The target is a CopG family ribbon-helix-helix protein from Burkholderiaceae.

Target sequence: MSLPAGESSDKAKTTRVQLELPDKAMGRLRTLRDKTEAASYSEVVKNALRLYESMISQCEAGRRVFVKGQDGQLVEYEVFY

Starting minibinder: SREEEIKMMMLKLKIFRAIGLAYAFMESGGFFLDLELLQELEEEYRKYAEYLEKKLNGEPVDESINYETVEVEVDLQ

Backbone model:
Amino acid sequence: MSLPAGESSDKAKTTRVQLELPDKAMGRLRTLRDKTEAASYSEVVKNALRLYESMISQCEAGRRVFVKGQDGQLVEYEVFY
Amino acid sequence: SREEEIKMMMLKLKIFRAIGLAYAFMESGGFFLDLELLQELEEEYRKYAEYLEKKLNGEPVDESINYETVEVEVDLQ
Repeated sequence: MSLPAGESSDKAKTTRVQLELPDKAMGRLRTLRDKTEAASYSEVVKNALRLYESMISQCEAGRRVFVKGQDGQLVEYEVFY
Repeated sequence: SREEEIKMMMLKLKIFRAIGLAYAFMESGGFFLDLELLQELEEEYRKYAEYLEKKLNGEPVDESINYETVEVEVDLQ
């Protein structure tokens, strides 16, 4: 059984954002673009937002984030909304 | 409107936070977050939120910090 559902739809709604970033944050954005070989800053930000929203969703489900200190101890880190 | 301006400010704050988090994962190799880096990013977030709020309210901003503008397109849904 493989009769595909016949649909085609436009679904992406986007907006353009003028970001005024301090130099350190702009540097992080450039480094992300370079190291991930992204096609554009927009691609970097879209992926960063998906990661961030995924982490928020995990926290809302009751999961917690831990960071590992240099001595190997786990320290809980509060993820901000 | 004022309400739309606040929504744009909140979107910019979310993007700022998302960039920092993605960078932290990249620096750590993706699985071990650096607590000192995360603390630095949180302090920068607070300063950025203050900057955006002052701009929204027409208040003087810290002139010792240089800002560069970049345009990005993001999904709203």

All structures and binding outcomes here are predicted rather than measured.

## Mutant 1

The substitution p.Asp34Glu lengthens a binder loop residue that has no stable target contact. The mutant outperforms the starting design in silico and becomes the baseline. Glu34 finds no stable partner either, and although binder Leu21 now meets target Tyr77, the contacts offer no direct explanation.

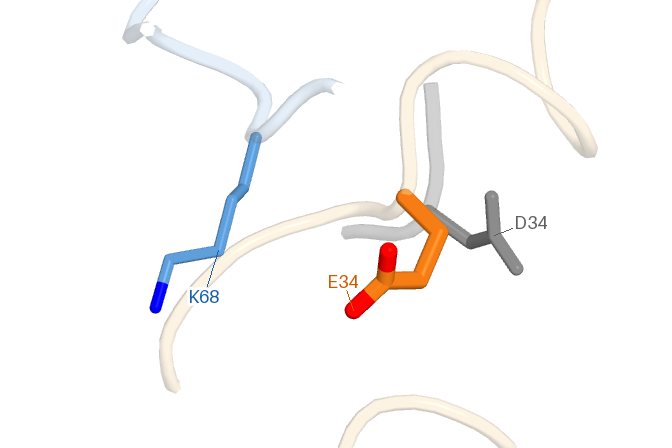
p.Asp34Glu near target Lys68, with the old side chain gray, the new one orange and the target blue. Throughout, dashed lines are the polar contacts of just the one model drawn; the text counts only contacts that most of the models share.

## Mutant 2

In p.Lys14Ile + p.Phe16His + p.Glu44Asp + p.Glu68Gln, binder Lys14, Glu44 and Glu68 start with salt bridges to target Glu53, Arg28 and Arg30 respectively, while Phe16 rests on target Pro22 and Ala25. The rank is essentially unchanged, so the baseline stays. Ile14 loses its bridge and His16 makes little contact, but Asp44 pairs with target Lys24 and Arg28, and Gln68 hydrogen-bonds to target Asp23 and Arg30. Gains and losses may cancel.

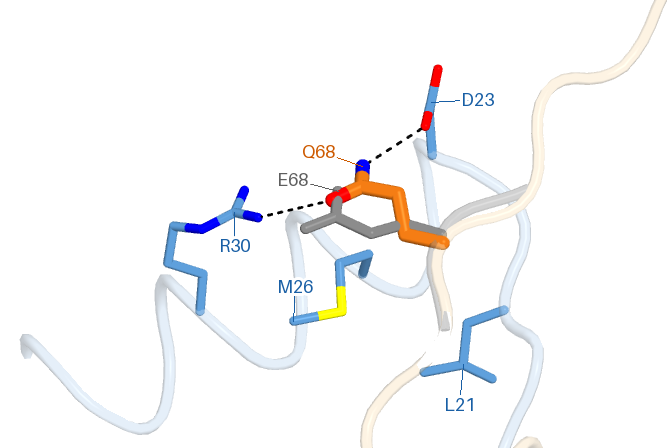
p.Glu68Gln with target Leu21, Asp23, Met26 and Arg30.

## Mutant 3

The pair p.Arg17His + p.Glu34Asp replaces a first-helix arginine lying against target Tyr52 and reverts the unengaged loop glutamate. It ranks far lower and is dropped. His17 touches target Tyr52 and Phe80, while Asp34 only grazes the target. Undoing the earlier gain probably contributes; the histidine's share is unclear.

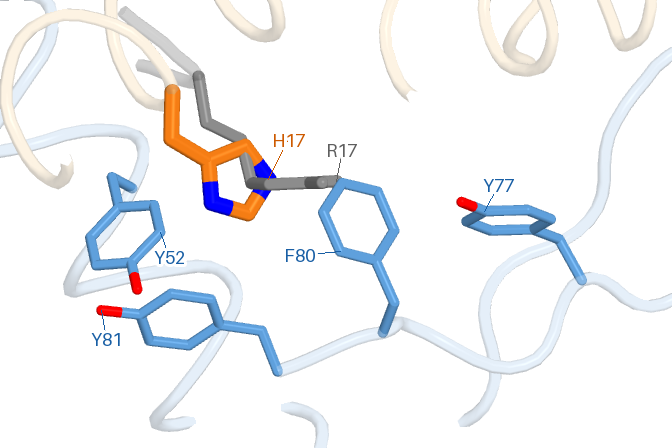
p.Arg17His with target Tyr52, Tyr77, Phe80 and Tyr81.

## Mutant 4

With p.Arg17Lys + p.Phe31Glu, the arginine on target Tyr52 changes alongside a loop phenylalanine that lacks a lasting contact. This mutant is predicted to bind better, and both substitutions carry forward. Lys17 reaches target Tyr52 and Phe80, and Glu31 brushes target Lys68. Histidine also reached Phe80, so that contact alone is an unlikely explanation. A flexible cation at 17 or an acid near target Lys68 could help.

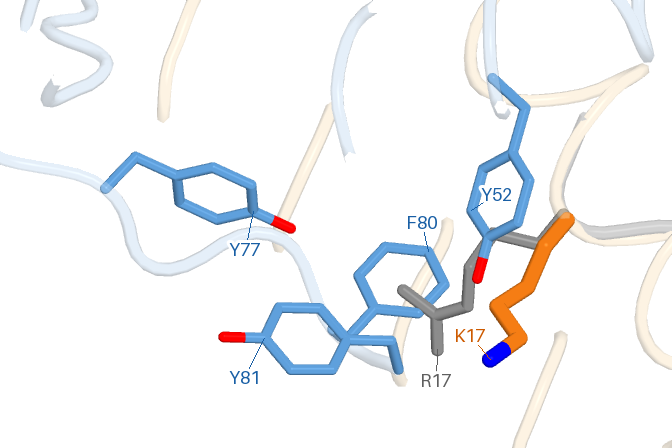
p.Arg17Lys with target Tyr52, Tyr77, Phe80 and Tyr81.

## Mutant 5

Four binder acids change in p.Glu34Asp + p.Glu44Asp + p.Glu68Gln + p.Glu71Asp. In that order, they skim target Lys68, bridge to Arg28, bridge to Arg30 and hydrogen-bond to Gln18. The combination underperforms in silico and is set aside. Asp44 and Gln68 still have polar partners, but Asp71 loses its bond, and binder Leu33 and Leu35 lose backbone bonds to target Lys68. The shorter acids at 34 and 71 are plausible causes.

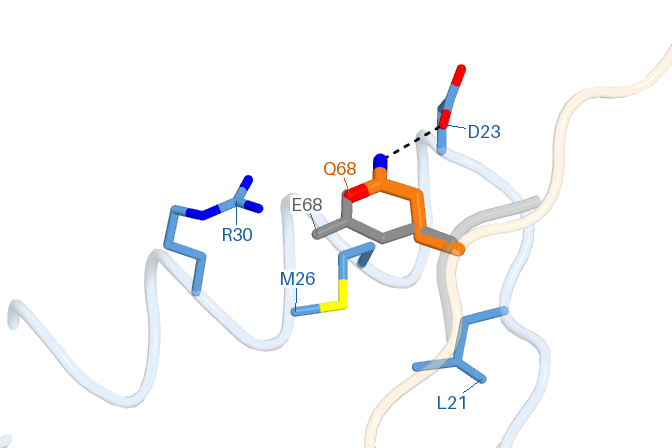
p.Glu68Gln beside target Leu21, Asp23, Met26 and Arg30.

## Mutant 6

Before p.Lys17Leu + p.Asp75Glu, the lysine lies against target Tyr52 and Phe80, and the aspartate hardly reaches the target. The mutant ranks lower, leaving the baseline in place. Leu17 retains only Tyr52, and Glu75 meets target Ala12. Binder Leu11 and Ile15 lose target Val17, and binder Ile19 loses target Val45, suggesting a less snug first helix.

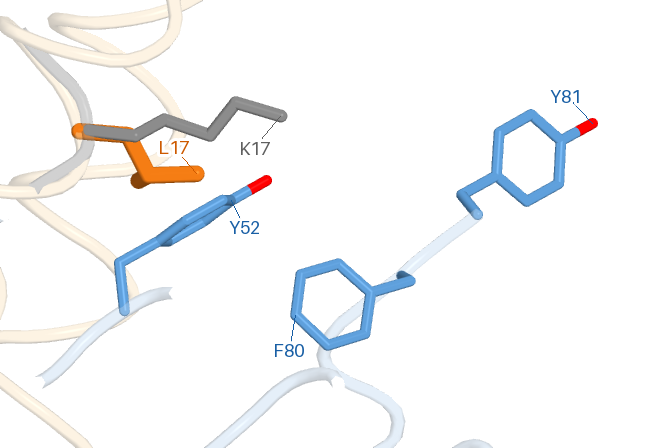
p.Lys17Leu with target Tyr52, Phe80 and Tyr81.

## Mutant 7

In p.Glu31Leu + p.Leu41Glu, the loop acid near target Lys68 turns hydrophobic, and a second-helix leucine against target Arg28 turns acidic. Predicted binding is far worse, and neither is kept. Leu31 has no stable partner. Glu41 forms a salt bridge to target Arg28, but binder Glu44 loses its own. Crowding acids around one arginine may be costly, as may leaving a leucine exposed.

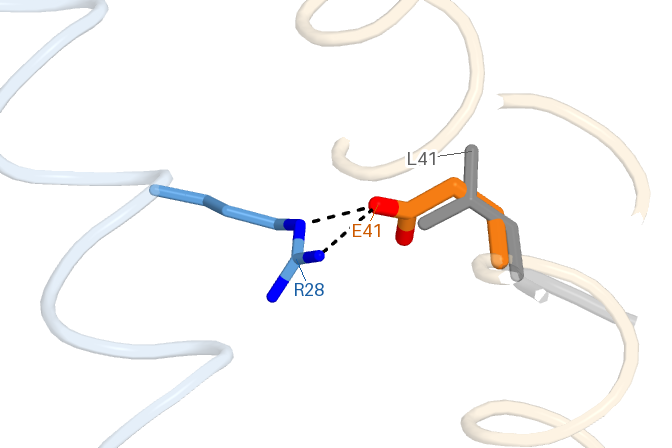
p.Leu41Glu with target Arg28.

## Mutant 8

Next comes p.Ile15Glu + p.Ala18Phe + p.Glu36Gln + p.Glu68Lys. Ile15 nestles among target Val17, Leu19, Val45 and Leu49, and Ala18 against target Ala48, Leu49 and Tyr52. Glu36 grazes target Gln70, and Glu68 bridges to target Arg30. The mutant ranks far below the baseline and is discarded. No reliable binding arrangement emerges, so new contacts cannot be assigned. Buried charge at 15, excess bulk at 18 and repulsion at 68 are all possible causes.

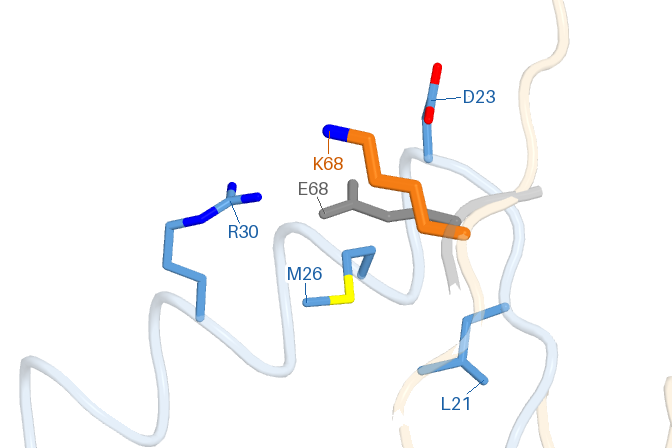
p.Glu68Lys with target Leu21, Asp23, Met26 and Arg30.

## Mutant 9

The set p.Lys17Gln + p.Leu21Phe + p.Leu33Asp + p.Glu44Asp alters two neighbours of target Tyr52, a loop leucine holding target Val67 and Lys68, and a partner of target Arg28. It underperforms in silico and is not retained. Gln17 keeps Tyr52, Phe21 adds target Val79 and Asp44 adds target Lys24. However, Asp33 disengages, and binder Leu35 also releases Val67 and Lys68. Losing this loop anchor likely outweighs the additions.

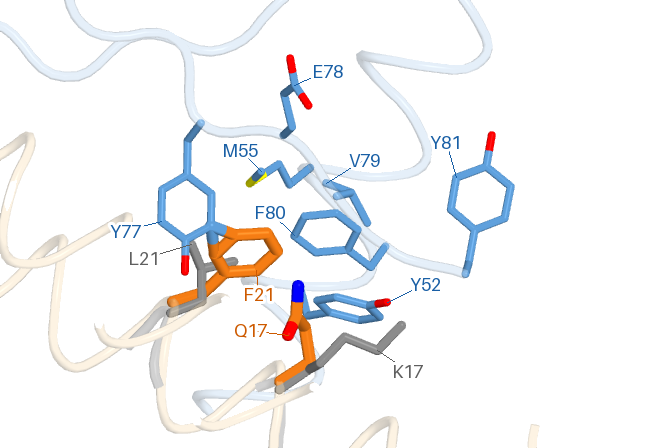
p.Leu21Phe + p.Lys17Gln with target Tyr52, Met55, Val79 and Phe80.

## Mutant 10

In p.Met26Phe + p.Tyr51Phe + p.Glu68Gln + p.Leu76Val, binder Met26 initially touches target Thr31, Leu32 and Lys35. Tyr51 skims target Glu20, Glu68 pairs with target Arg30, and Leu76 covers target Lys13 through Thr15. Predicted binding is about equal, and the baseline holds. Phe51 settles against target Glu20 and Gln68 trades target Arg30 for Asp23, while Phe26 and Val76 each shed a threonine contact. These exchanges appear to balance.

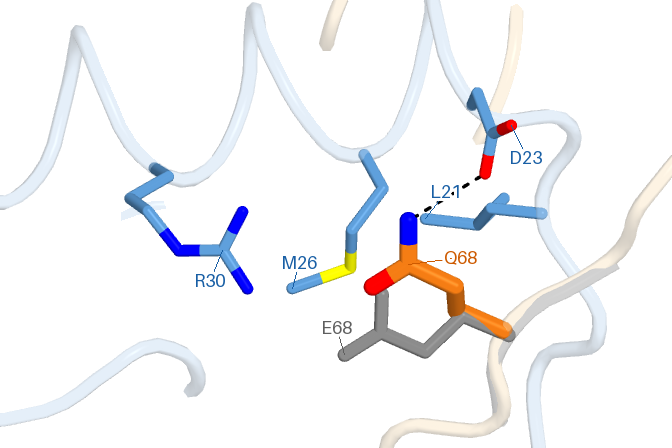
p.Glu68Gln among target Leu21, Asp23, Met26 and Arg30.

## Mutant 11

The pair p.Lys14Ile + p.Leu33Ile replaces a lysine contacting target Leu49, Tyr52 and Glu53, and the leucine on target Val67 and Lys68. It ranks lower and is dropped. Ile33 preserves the leucine's contacts, though binder Phe32 loses target Leu74. Ile14 keeps only Tyr52. The missing salt bridge may matter, but mutant 2 lost it without a net penalty, so either compensation there or the loop change here may be involved.

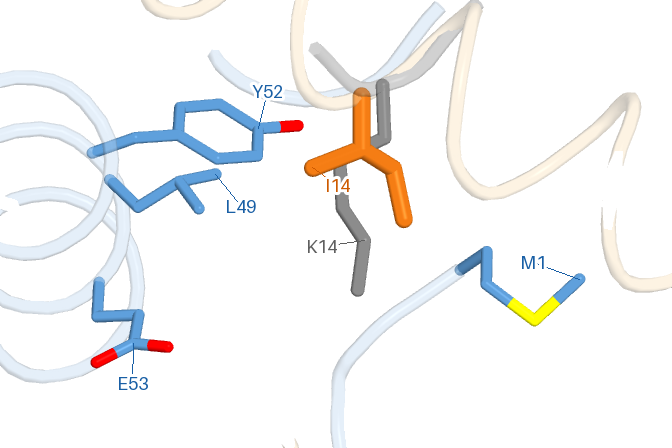
p.Lys14Ile with target Leu49, Tyr52 and Glu53.

## Mutant 12

In p.Leu11Phe + p.Lys12Ile + p.Ala22Phe + p.Glu68Leu, the first two residues start on target Val17, with Lys12 also bonding to the target Gln18 backbone. Ala22 faces target Leu32 and Ala48, and Glu68 bridges to target Arg30. The mutant performs comparably in silico and is not adopted. Phe11 adds target Leu49, and Phe22 adds target Val44, Asn47 and Leu51. Lost side-chain polar bonds at 12 and 68, with reduced packing by binder Ile15 and Ile19, may offset this.

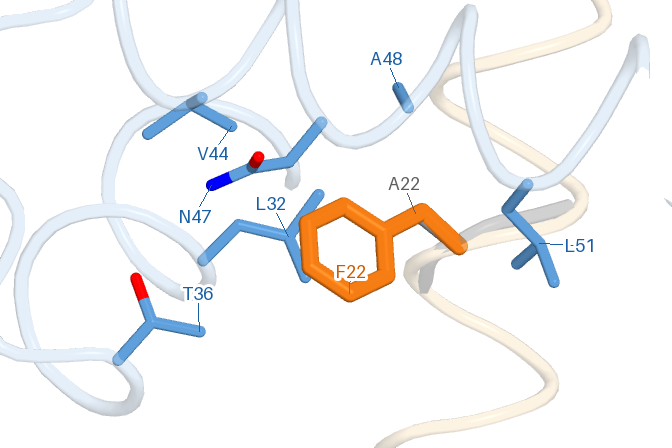
p.Ala22Phe with target Leu32, Val44, Asn47, Ala48 and Leu51.

## Mutant 13

With p.Leu38Phe + p.Glu71Gln, the outgoing leucine touches target Val67 and Tyr77, and the glutamate lies across target Arg16 and Gln18. The mutant is predicted to bind worse, so the baseline stands. Phe38 keeps both partners, whereas Gln71 loses Gln18 and its hydrogen bond. Asp71 lost that bond too, hinting that both length and charge matter, although neither substitution is tested alone.

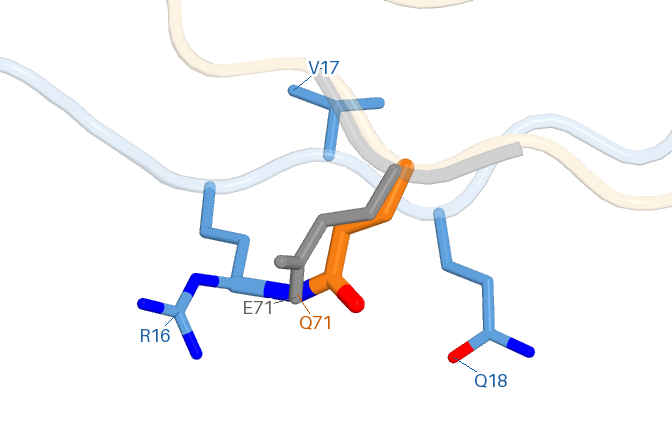
p.Glu71Gln with target Arg16, Val17 and Gln18.

## Mutant 14

The set p.Leu38Met + p.Glu50Arg + p.Glu68Gln + p.Thr69Val revisits the leucine on target Val67 and Tyr77 and the partner of target Arg30. Binder Glu50 has no stable contact, and Thr69 skims target Gln18 through Glu20. This mutant ranks higher and becomes the baseline.

Met38 makes a backbone hydrogen bond with target Tyr77, Gln68 bonds to target Asp23, and binder Lys17 gains target Val79 and Tyr81. Arg50 and Val69 add no contacts, though valine generally suits strands. A closer fit to the target's tail may explain the gain. Gln68 also appears in unchanged and lower-ranked mutants, so it cannot take the credit alone.

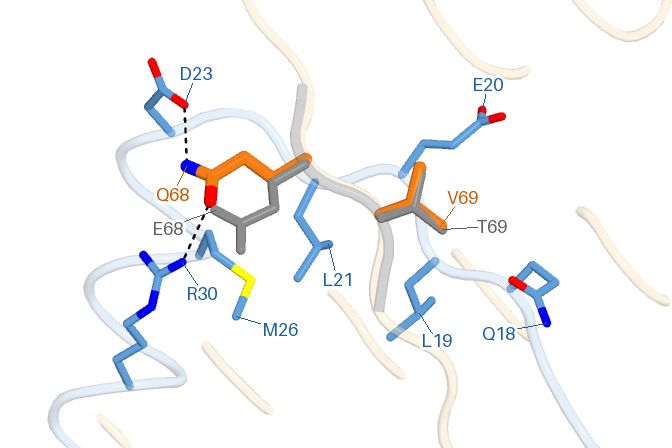
p.Glu68Gln + p.Thr69Val with target Gln18 through Leu21, Asp23, Met26 and Arg30.

## Mutant 15

The substitution p.Glu73Asp shortens a strand residue hydrogen-bonded to target Thr14. The rank hardly moves, and Glu73 stays. Asp73 exchanges that bond for a salt bridge to target Arg16 and keeps the backbone bond with target Ser42, apparently an even trade.

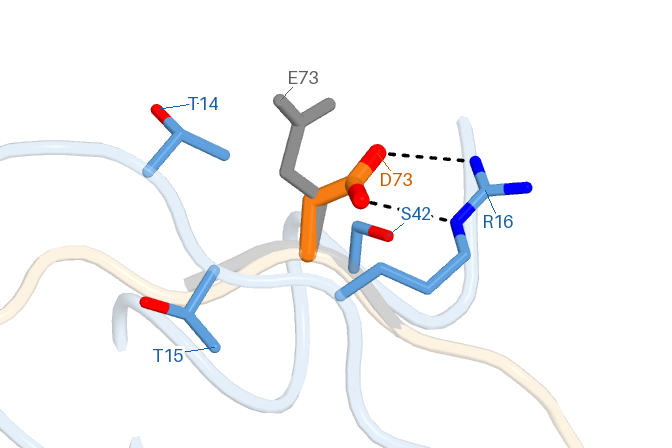
p.Glu73Asp with target Thr14, Thr15, Arg16 and Ser42.

## Mutant 16

In p.Phe32Gln + p.Leu41Val, the loop phenylalanine starts against target Lys68 and Leu74, and the leucine against target Arg28. The mutant underperforms in silico and is set aside. Gln32 loses Leu74, Val41 scarcely reaches Arg28, and binder Lys17 releases target Val79 and Tyr81. Reduced nonpolar contact at either substituted site could be responsible.

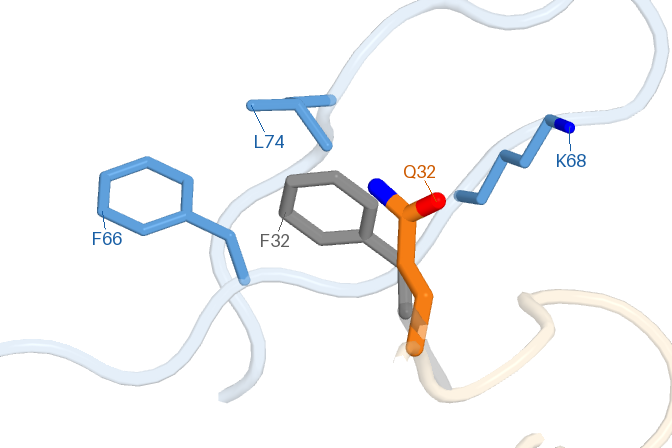
p.Phe32Gln with target Phe66, Lys68 and Leu74.

## Mutant 17

With p.Met8Tyr, a ring replaces the methionine on target Val17. Predicted binding is much the same, so Met8 remains. Tyr8 keeps that contact and adds a hydrogen bond to the target Gln18 backbone, which perhaps only repays the cost of displacing water.

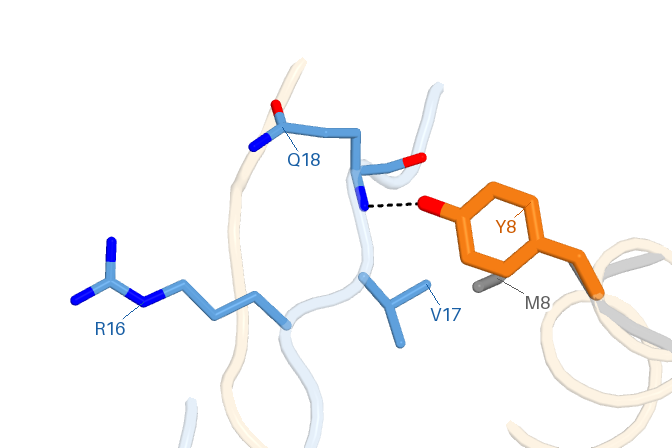
p.Met8Tyr with target Arg16, Val17 and Gln18.

## Overall design

Mutant 14 is the overall best and is predicted to bind far better than the start. It carries p.Arg17Lys + p.Phe31Glu + p.Asp34Glu + p.Leu38Met + p.Glu50Arg + p.Glu68Gln + p.Thr69Val.

Final sequence: SREEEIKMMMLKLKIFKAIGLAYAFMESGGEFLELELMQELEEEYRKYARYLEKKLNGEPVDESINYQVVEVEVDLQ

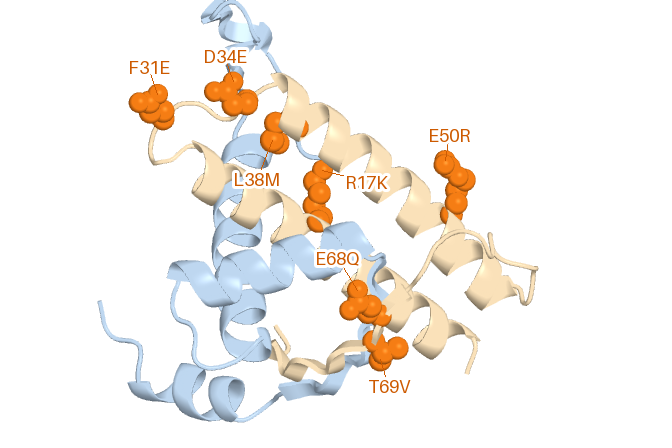
The final complex, with the target pale blue, the binder pale orange and side chains differing from the start as orange spheres.

The predictions favor a binder helix with hydrophobic side chains at 11, 15, 16, 18, 19, 22 and 25, covering a target surface that includes Val17, Leu19, Val45, Ala48 and Leu49. Position 22 can accommodate a ring, while lysines at 14 and 17 combine packing on target Tyr52 with polar bonds. Binder residues 68, 70, 72 and 74 pair backbone to backbone with the target strand. Along this stretch, glutamate appears preferable at 71, either acid serves at 73, and 68 tolerates glutamate, glutamine or leucine.

Elsewhere on the binder, the predictions favor nonpolar residues at 32, 33, 35 and 38 against the target's C-terminal region, glutamate over aspartate at 34, and Leu41 flanked by acids at 40 and 44 around target Arg28. They argue against acids at 15, 33 or 41, bulk at 18, and replacing Lys17, although each of these warnings comes from combined substitutions.